# A nanobody against the ester cyclase of Rhizobium meliloti

The surface covered on this ester cyclase from Rhizobium meliloti combined a largely hydrophobic helical face with a neighbouring loop bearing tryptophan, methionine and glutamine. The binder was a 116-residue nanobody. All structures and binding effects described here were predicted by computation, not measured in a laboratory.

Target sequence: MSADAAKAVIRRFYTELFRDLASAEECISPDYVDHNNADAGHGPNVLRSHVAALLHTFPDFTIEIEDILAEGDRVVTRVSGRGTHAGTWMQIEPTGSVIHVKGINIDRVSNGRIVEH

Starting nanobody: QVQLQESGGGLVQAGGSLRLSCAASGNSISLYDLGWYRQAPGKEREFVAGIGWFVTMYADSVKGRFTISRDNAKNTVYLQMNSLKPEDTAVYYCAAARIGETRLYWGQGTQVTVSS

Backbone model:
Amino acid sequence: MSADAAKAVIRRFYTELFRDLASAEECISPDYVDHNNADAGHGPNVLRSHVAALLHTFPDFTIEIEDILAEGDRVVTRVSGRGTHAGTWMQIEPTGSVIHVKGINIDRVSNGRIVEH
Amino acid sequence: QVQLQESGGGLVQAGGSLRLSCAASGNSISLYDLGWYRQAPGKEREFVAGIGWFVTMYADSVKGRFTISRDNAKNTVYLQMNSLKPEDTAVYYCAAARIGETRLYWGQGTQVTVSS
Repeated sequence: MSADAAKAVIRRFYTELFRDLASAEECISPDYVDHNNADAGHGPNVLRSHVAALLHTFPDFTIEIEDILAEGDRVVTRVSGRGTHAGTWMQIEPTGSVIHVKGINIDRVSNGRIVEH
Repeated sequence: QVQLQESGGGLVQAGGSLRLSCAASGNSISLYDLGWYRQAPGKEREFVAGIGWFVTMYADSVKGRFTISRDNAKNTVYLQMNSLKPEDTAVYYCAAARIGETRLYWGQGTQVTVSS
């Protein structure tokens, strides 16, 4: 798989993640491993639960890709995110505050799907 | 069901620093939003700080002085408390909410006393 093809998979995943989770999940291999949530009993369900809870708290949450680089089968993506606190969280009523987040992700792509994060 | 145990409380002089730890067992903290609350004598329990997947929030009274953090590998959440004031004197409680749920699970509490 070319670096451009791997970048396209990753770009689709992050574009869809908080917009259309089912579409984003099509980018993920059944053999997917998430090292940040490596409790093997809860990997795919953990992603679904995290997205749902985040969108409950921040219904307008979005991310943008700031940089995307690939070498071999690995893609490095720098992202930023933003959302408005509009749902109850930790028994805290919505404040209307805007949050900003930043992150760097390293993903491995095999056979057109994300296999490692 | 997650179980929480706080440690790191004690007596400290005003202006000092203290780091609280909350060790979790029974489940991975990656499944929870986590927070710190406190209760001073004669007052209601109040929110201090919370940390989630992308969310970090602080009570106005502690912003800039306290920092919440988590270490999923150690199954532990922390509260770094700097520039402590006598008004920070309270029992500090660790709290966890399973992601997608509203119920809070509580630790036993740890006493922090800030003397002038």

Residues are numbered sequentially along each chain, not by an antibody scheme. At the start, the binder's CDR2 residues W53 and F54 lay against the helical face around target L54. Binder D33, Y37 and T102 hydrogen-bonded to target W89, M90 and Q91, respectively, in the stretch called the M90 loop below.

Each mutant carried one change to the binder and was compared with the reference, the best design up to that point.

## CDR3 beside the target's M90 loop

Per the model, A97→W probably impaired recognition of the target. The alanine had only grazed target M90, and with tryptophan the binder could not be placed reliably. A rigid indole may have been hard to accommodate there, and the change was dropped.

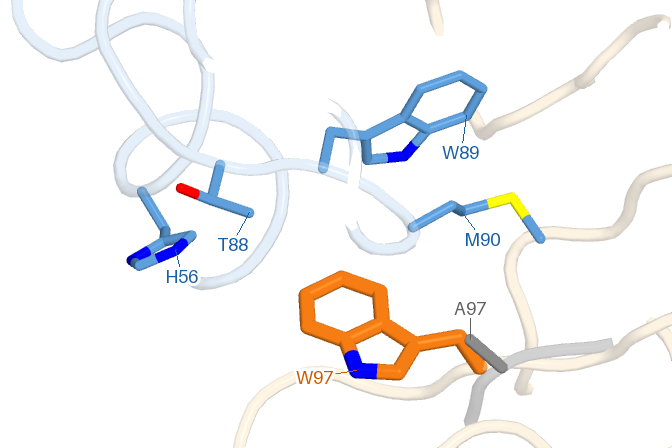
A97→W near target W89 and M90, with the old side chain gray, the new one orange and target residues blue. Throughout, dashed lines are the polar contacts of just the one model drawn; the text counts only contacts that most of the models share.

The predicted effect of L104→R on binding was a large reduction. Leucine had rested against target M90 and Q91, whereas the arginine mutant gave no trustworthy arrangement. Putting a charge on a greasy contact was a plausible cause, and leucine stayed.

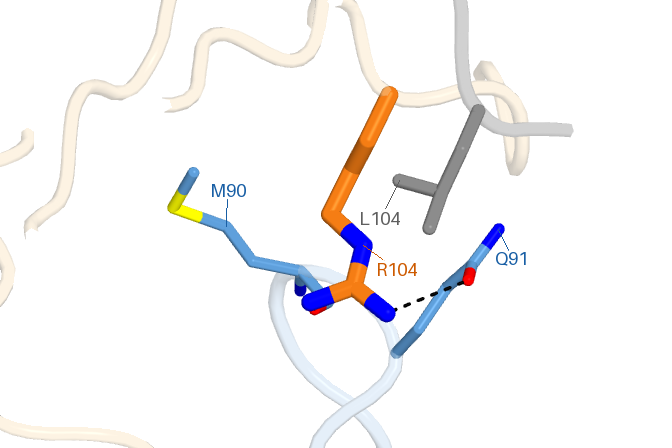
L104→R beside target M90 and Q91.

## The target's D39 edge and M90 loop

When S28→M was tried in CDR1, modelled binding rose. Serine had scarcely reached target D39, but methionine settled against target A40. Binder I29 and S30 also gained backbone hydrogen bonds to target D39, and the S30 side chain bonded to it too. The nonpolar contact seemingly helped seat the whole loop, and this mutant became the reference.

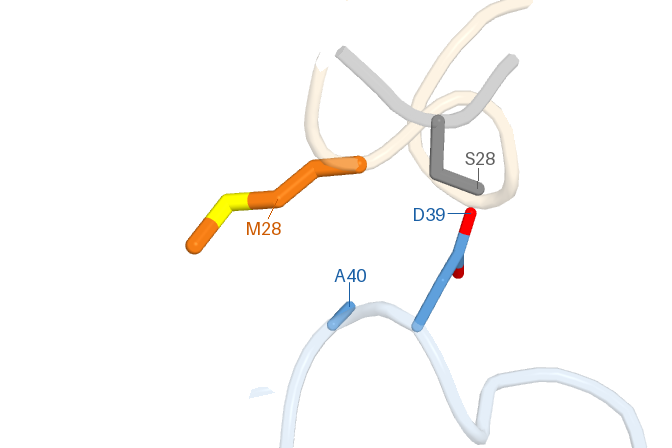
S28→M with target D39 and A40.

The A97→M change seemed to do nothing for predicted binding. Methionine made fuller contact with target M90 than alanine had, but binder D33 lost its contact with that residue, and binder I99 left target A53. Gains and losses may have cancelled, so alanine remained.

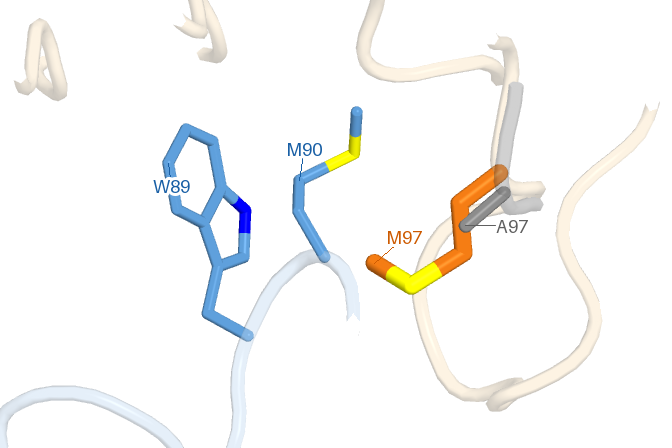
A97→M near target W89 and M90.

The R103→K mutant was predicted to bind about as tightly as the reference. Both positively charged side chains merely brushed target Q91, so the swap altered little and was not kept.

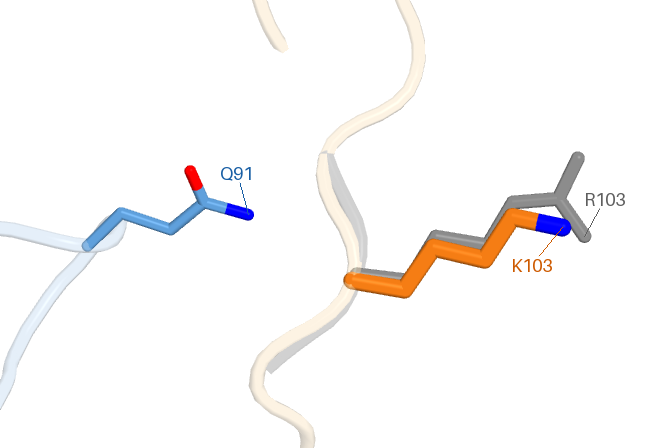
R103→K next to target Q91.

With G35→L, computed binding appeared greatly diminished. This CDR1 glycine had sat just within reach of target M90, and the leucine mutant could not be positioned with confidence. Glycine, which has no side chain, probably left room that the target loop needed, and it was retained.

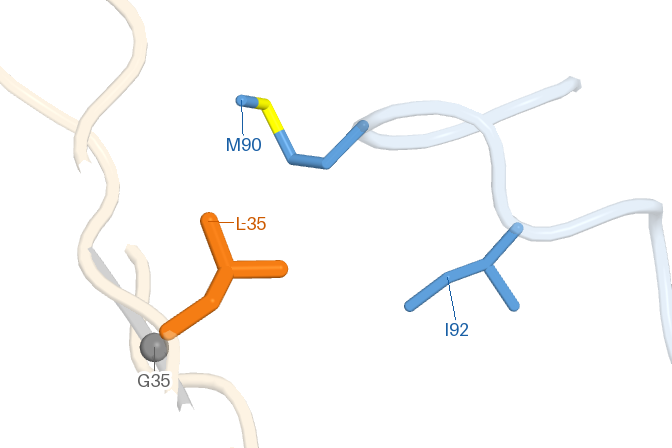
G35→L with target M90 and I92.

## The helical face and its neighbouring loop

Per the model, F54→I probably enhanced recognition. The binder's phenylalanine had touched target F18, L54, F61 and I63, of which isoleucine kept only L54 and F61. Framework N72 gained a hydrogen bond to the backbone of target N36, while binder V55 and M57 lost contact with target W89 and F58, respectively. These contacts did not clearly explain the gain, though a smaller hydrophobic residue may have let the binder settle differently. The mutant, S28→M/F54→I, became the reference.

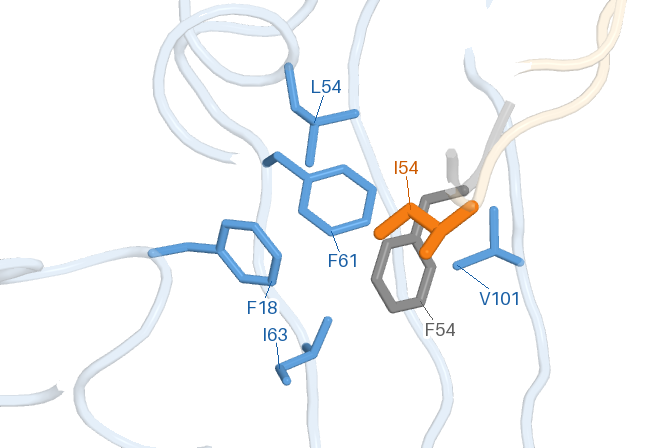
F54→I among target F18, L54, F61, I63 and V101.

The computed effect of A96→L on binding was a reduction. Neither residue did more than skim target M90, and the differences lay in CDR1. Binder M28 and L31 picked up target D39 and V46, respectively, but L31 left target H50, and the backbone bonds from binder I29 and S30 to target D39 vanished. The added bulk may have shifted CDR1 indirectly, and the change was discarded.

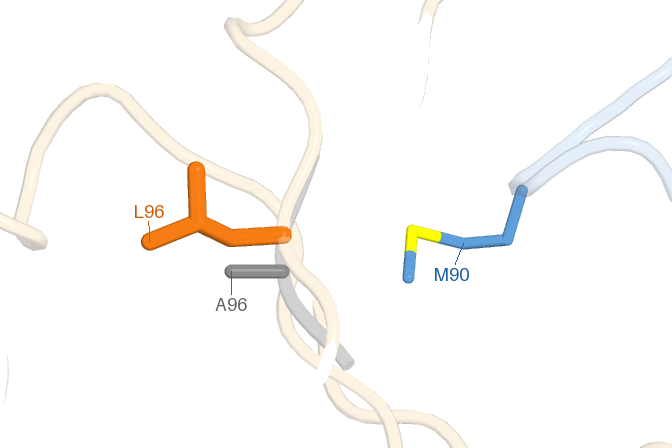
A96→L near target M90.

On trying L31→Y, predicted binding dropped. Leucine had nestled against target A40 and H50. Tyrosine instead met target V46 and S49 and hydrogen-bonded to the V46 backbone. The new bond apparently did not repay the loss of the aliphatic fit, so leucine was kept.

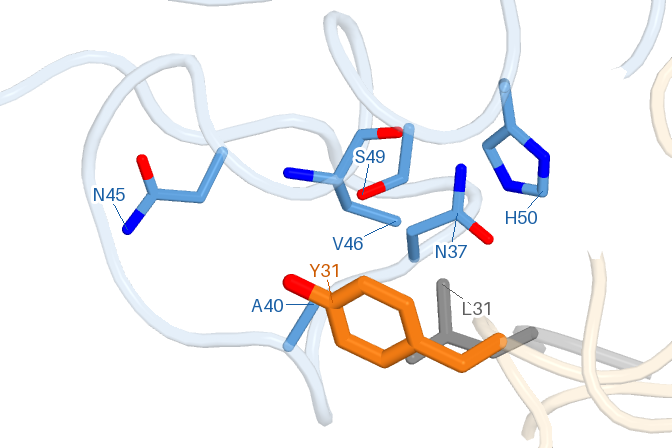
L31→Y with target A40, V46, S49 and H50.

The G50→K change seemed to hurt modelled binding. Glycine had made only glancing contact with target W89 and M90. Lysine lay along both, reached target I92 and bonded to the W89 backbone, while binder V55 regained contact with W89. Burying a charge among nonpolar groups probably cost more than these contacts returned, and the reference stood.

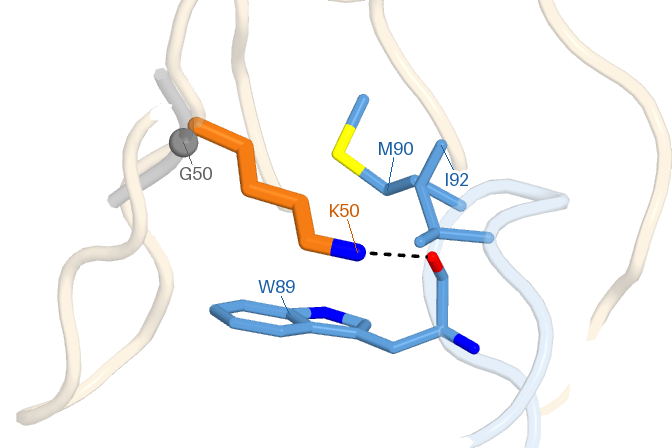
G50→K against target W89, M90 and I92.

## CDR1 and CDR3 around the site

The M28→S mutant was predicted to bind less tightly than the reference. Serine gave up target A40 and hydrogen-bonded to target D39, but the backbone bonds from binder I29 and S30 to D39 disappeared, as did the contact of binder L31 with target H50. This reversal supported the idea that methionine helped position its neighbours, and M28 stayed.

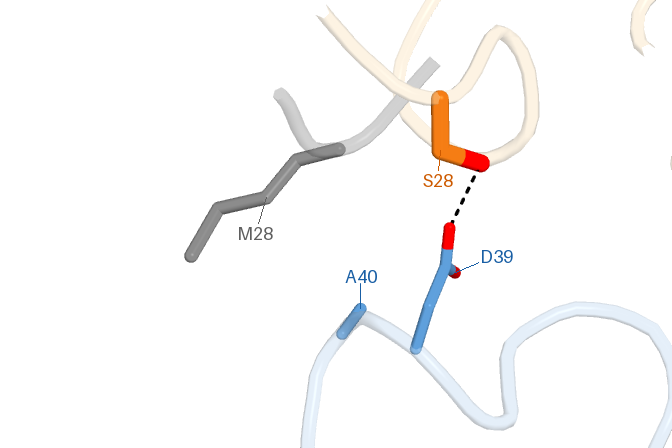
M28→S with target D39 and A40.

In the presence of A96→G, computed binding appeared unaffected. Glycine, like alanine, hardly met target M90. The position seemed to tolerate shrinking better than enlargement, but with nothing gained, alanine remained.

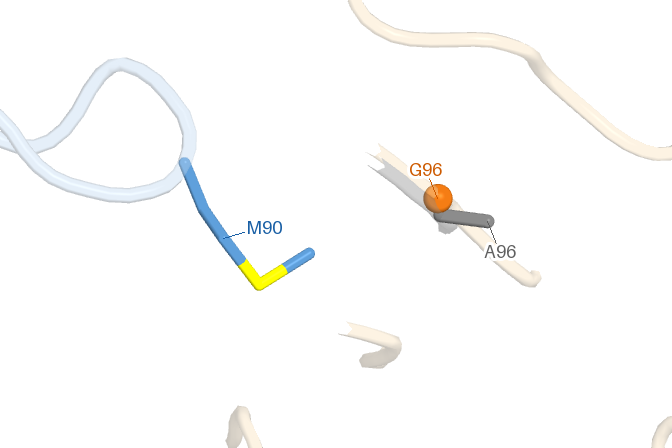
A96→G near target M90.

Per the model, A97→F probably impaired recognition severely. The ring pressed on target M90, which alanine had only grazed. However, binder I99 moved from target S49 and H50 to H56, and binder T102 lost its backbone bond to target Q91. Since methionine had been tolerated and tryptophan had not, rigid aromatic bulk probably disturbed CDR3. The change was rejected.

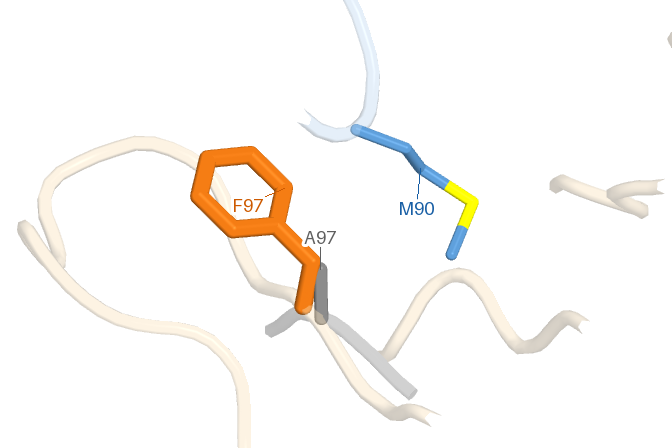
A97→F beside target M90.

The predicted effect of L34→F was neutral. Both residues were marginal to target M90, and although binder M28 slipped off target A40, that loss carried no evident cost in this mutant. The reference was unchanged.

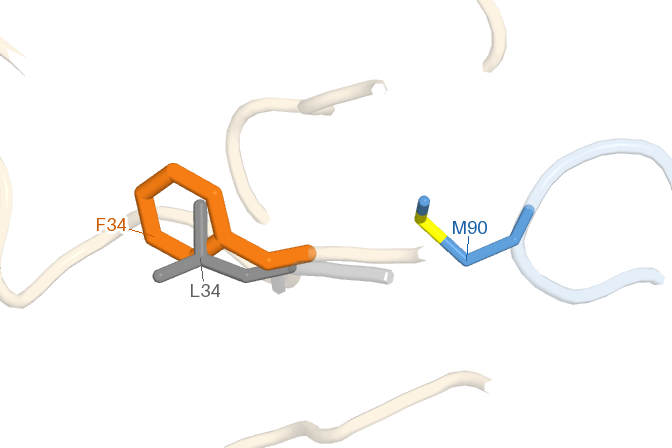
L34→F near target M90.

With T102→I, binding held steady, per the model. Either residue bonded to target Q91 through its own backbone, which probably explained why losing the hydroxyl mattered little. Threonine was left in place.

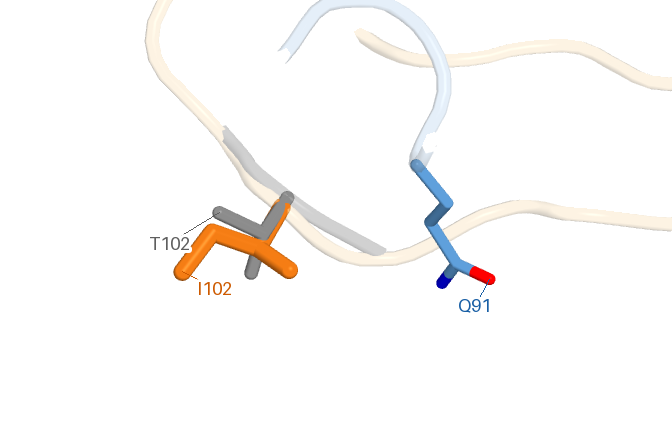
T102→I next to target Q91.

## CDR1 and CDR2 along the helices

The S30→R change seemed to weaken predicted binding. Serine had hydrogen-bonded to target N37 and D39, engaging the latter through its backbone as well. Arginine only leaned against those residues, and the bonds from binder I29 to target D39 and binder N72 to target N36 also went. A positive charge near an aspartate apparently could not replace a short, well-placed hydroxyl, so serine stayed.

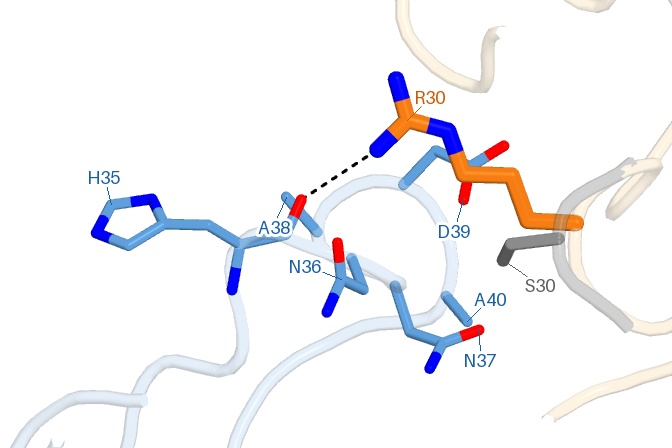
S30→R with target N36, N37 and D39.

The G52→Q mutant was predicted to bind more tightly than the reference. Glycine had hardly reached target W89. Glutamine fitted against target L54, T57 and W89, and hydrogen-bonded to T57 and the backbone of target A53. Binder L31, F47 and V55 gained contacts with target V46, W89 and F61, respectively, although binder S30 lost its bond to target N37 and L31 left target H50. The neutral amide probably filled a gap between helix and loop while finding polar partners, and the change was kept.

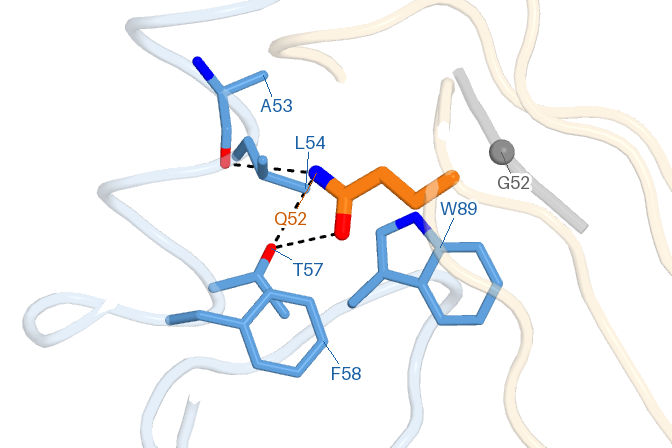
G52→Q among target A53, L54, T57 and W89.

## What the target wants from a binder

The best design was S28→M/G52→Q/F54→I, which had a confidently modelled interface and was predicted to bind far better than the starting nanobody.

Final nanobody: QVQLQESGGGLVQAGGSLRLSCAASGNMISLYDLGWYRQAPGKEREFVAGIQWIVTMYADSVKGRFTISRDNAKNTVYLQMNSLKPEDTAVYYCAAARIGETRLYWGQGTQVTVSS

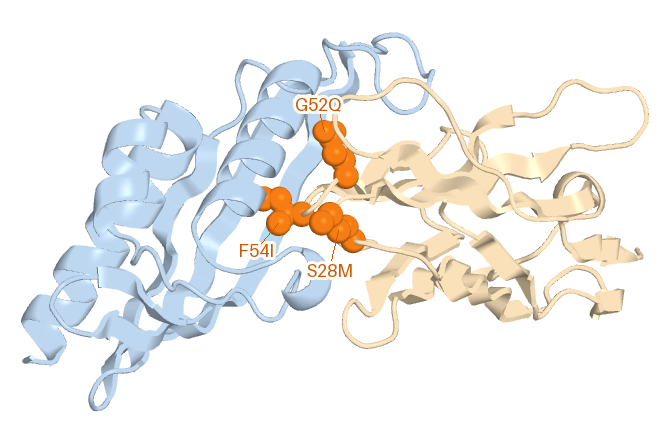
The whole final complex, with the target pale blue, the binder pale orange and the side chains that differ from the start as orange spheres.

On the helical face around target L54, the predictions favored hydrophobic CDR2 residues, with isoleucine preferred to phenylalanine at binder position 54 and glutamine at 52 bridging to target T57 and W89. Binder W53, V55 and M57 made much of the remaining contact, though they were never varied.

At the target's D39 edge, the predictions favored methionine at binder position 28, serine at 30 and leucine at 31, with the CDR1 backbone bonded to D39. Along the M90 loop they favored leucine at binder position 104 and glycine at 35 and 50. Binder D33 and Y37 supplied hydrogen bonds there but went untested, while positions 34, 102 and 103 tolerated the substitutions tried.

The changes to avoid, by these predictions, were aromatic rings at binder positions 31 and 97, leucine at 35 or 96, and long positive side chains at 30, 50 or 104. Added contacts appeared worthwhile only when they buried no charge and spared the backbone hydrogen bonds to target D39 and Q91.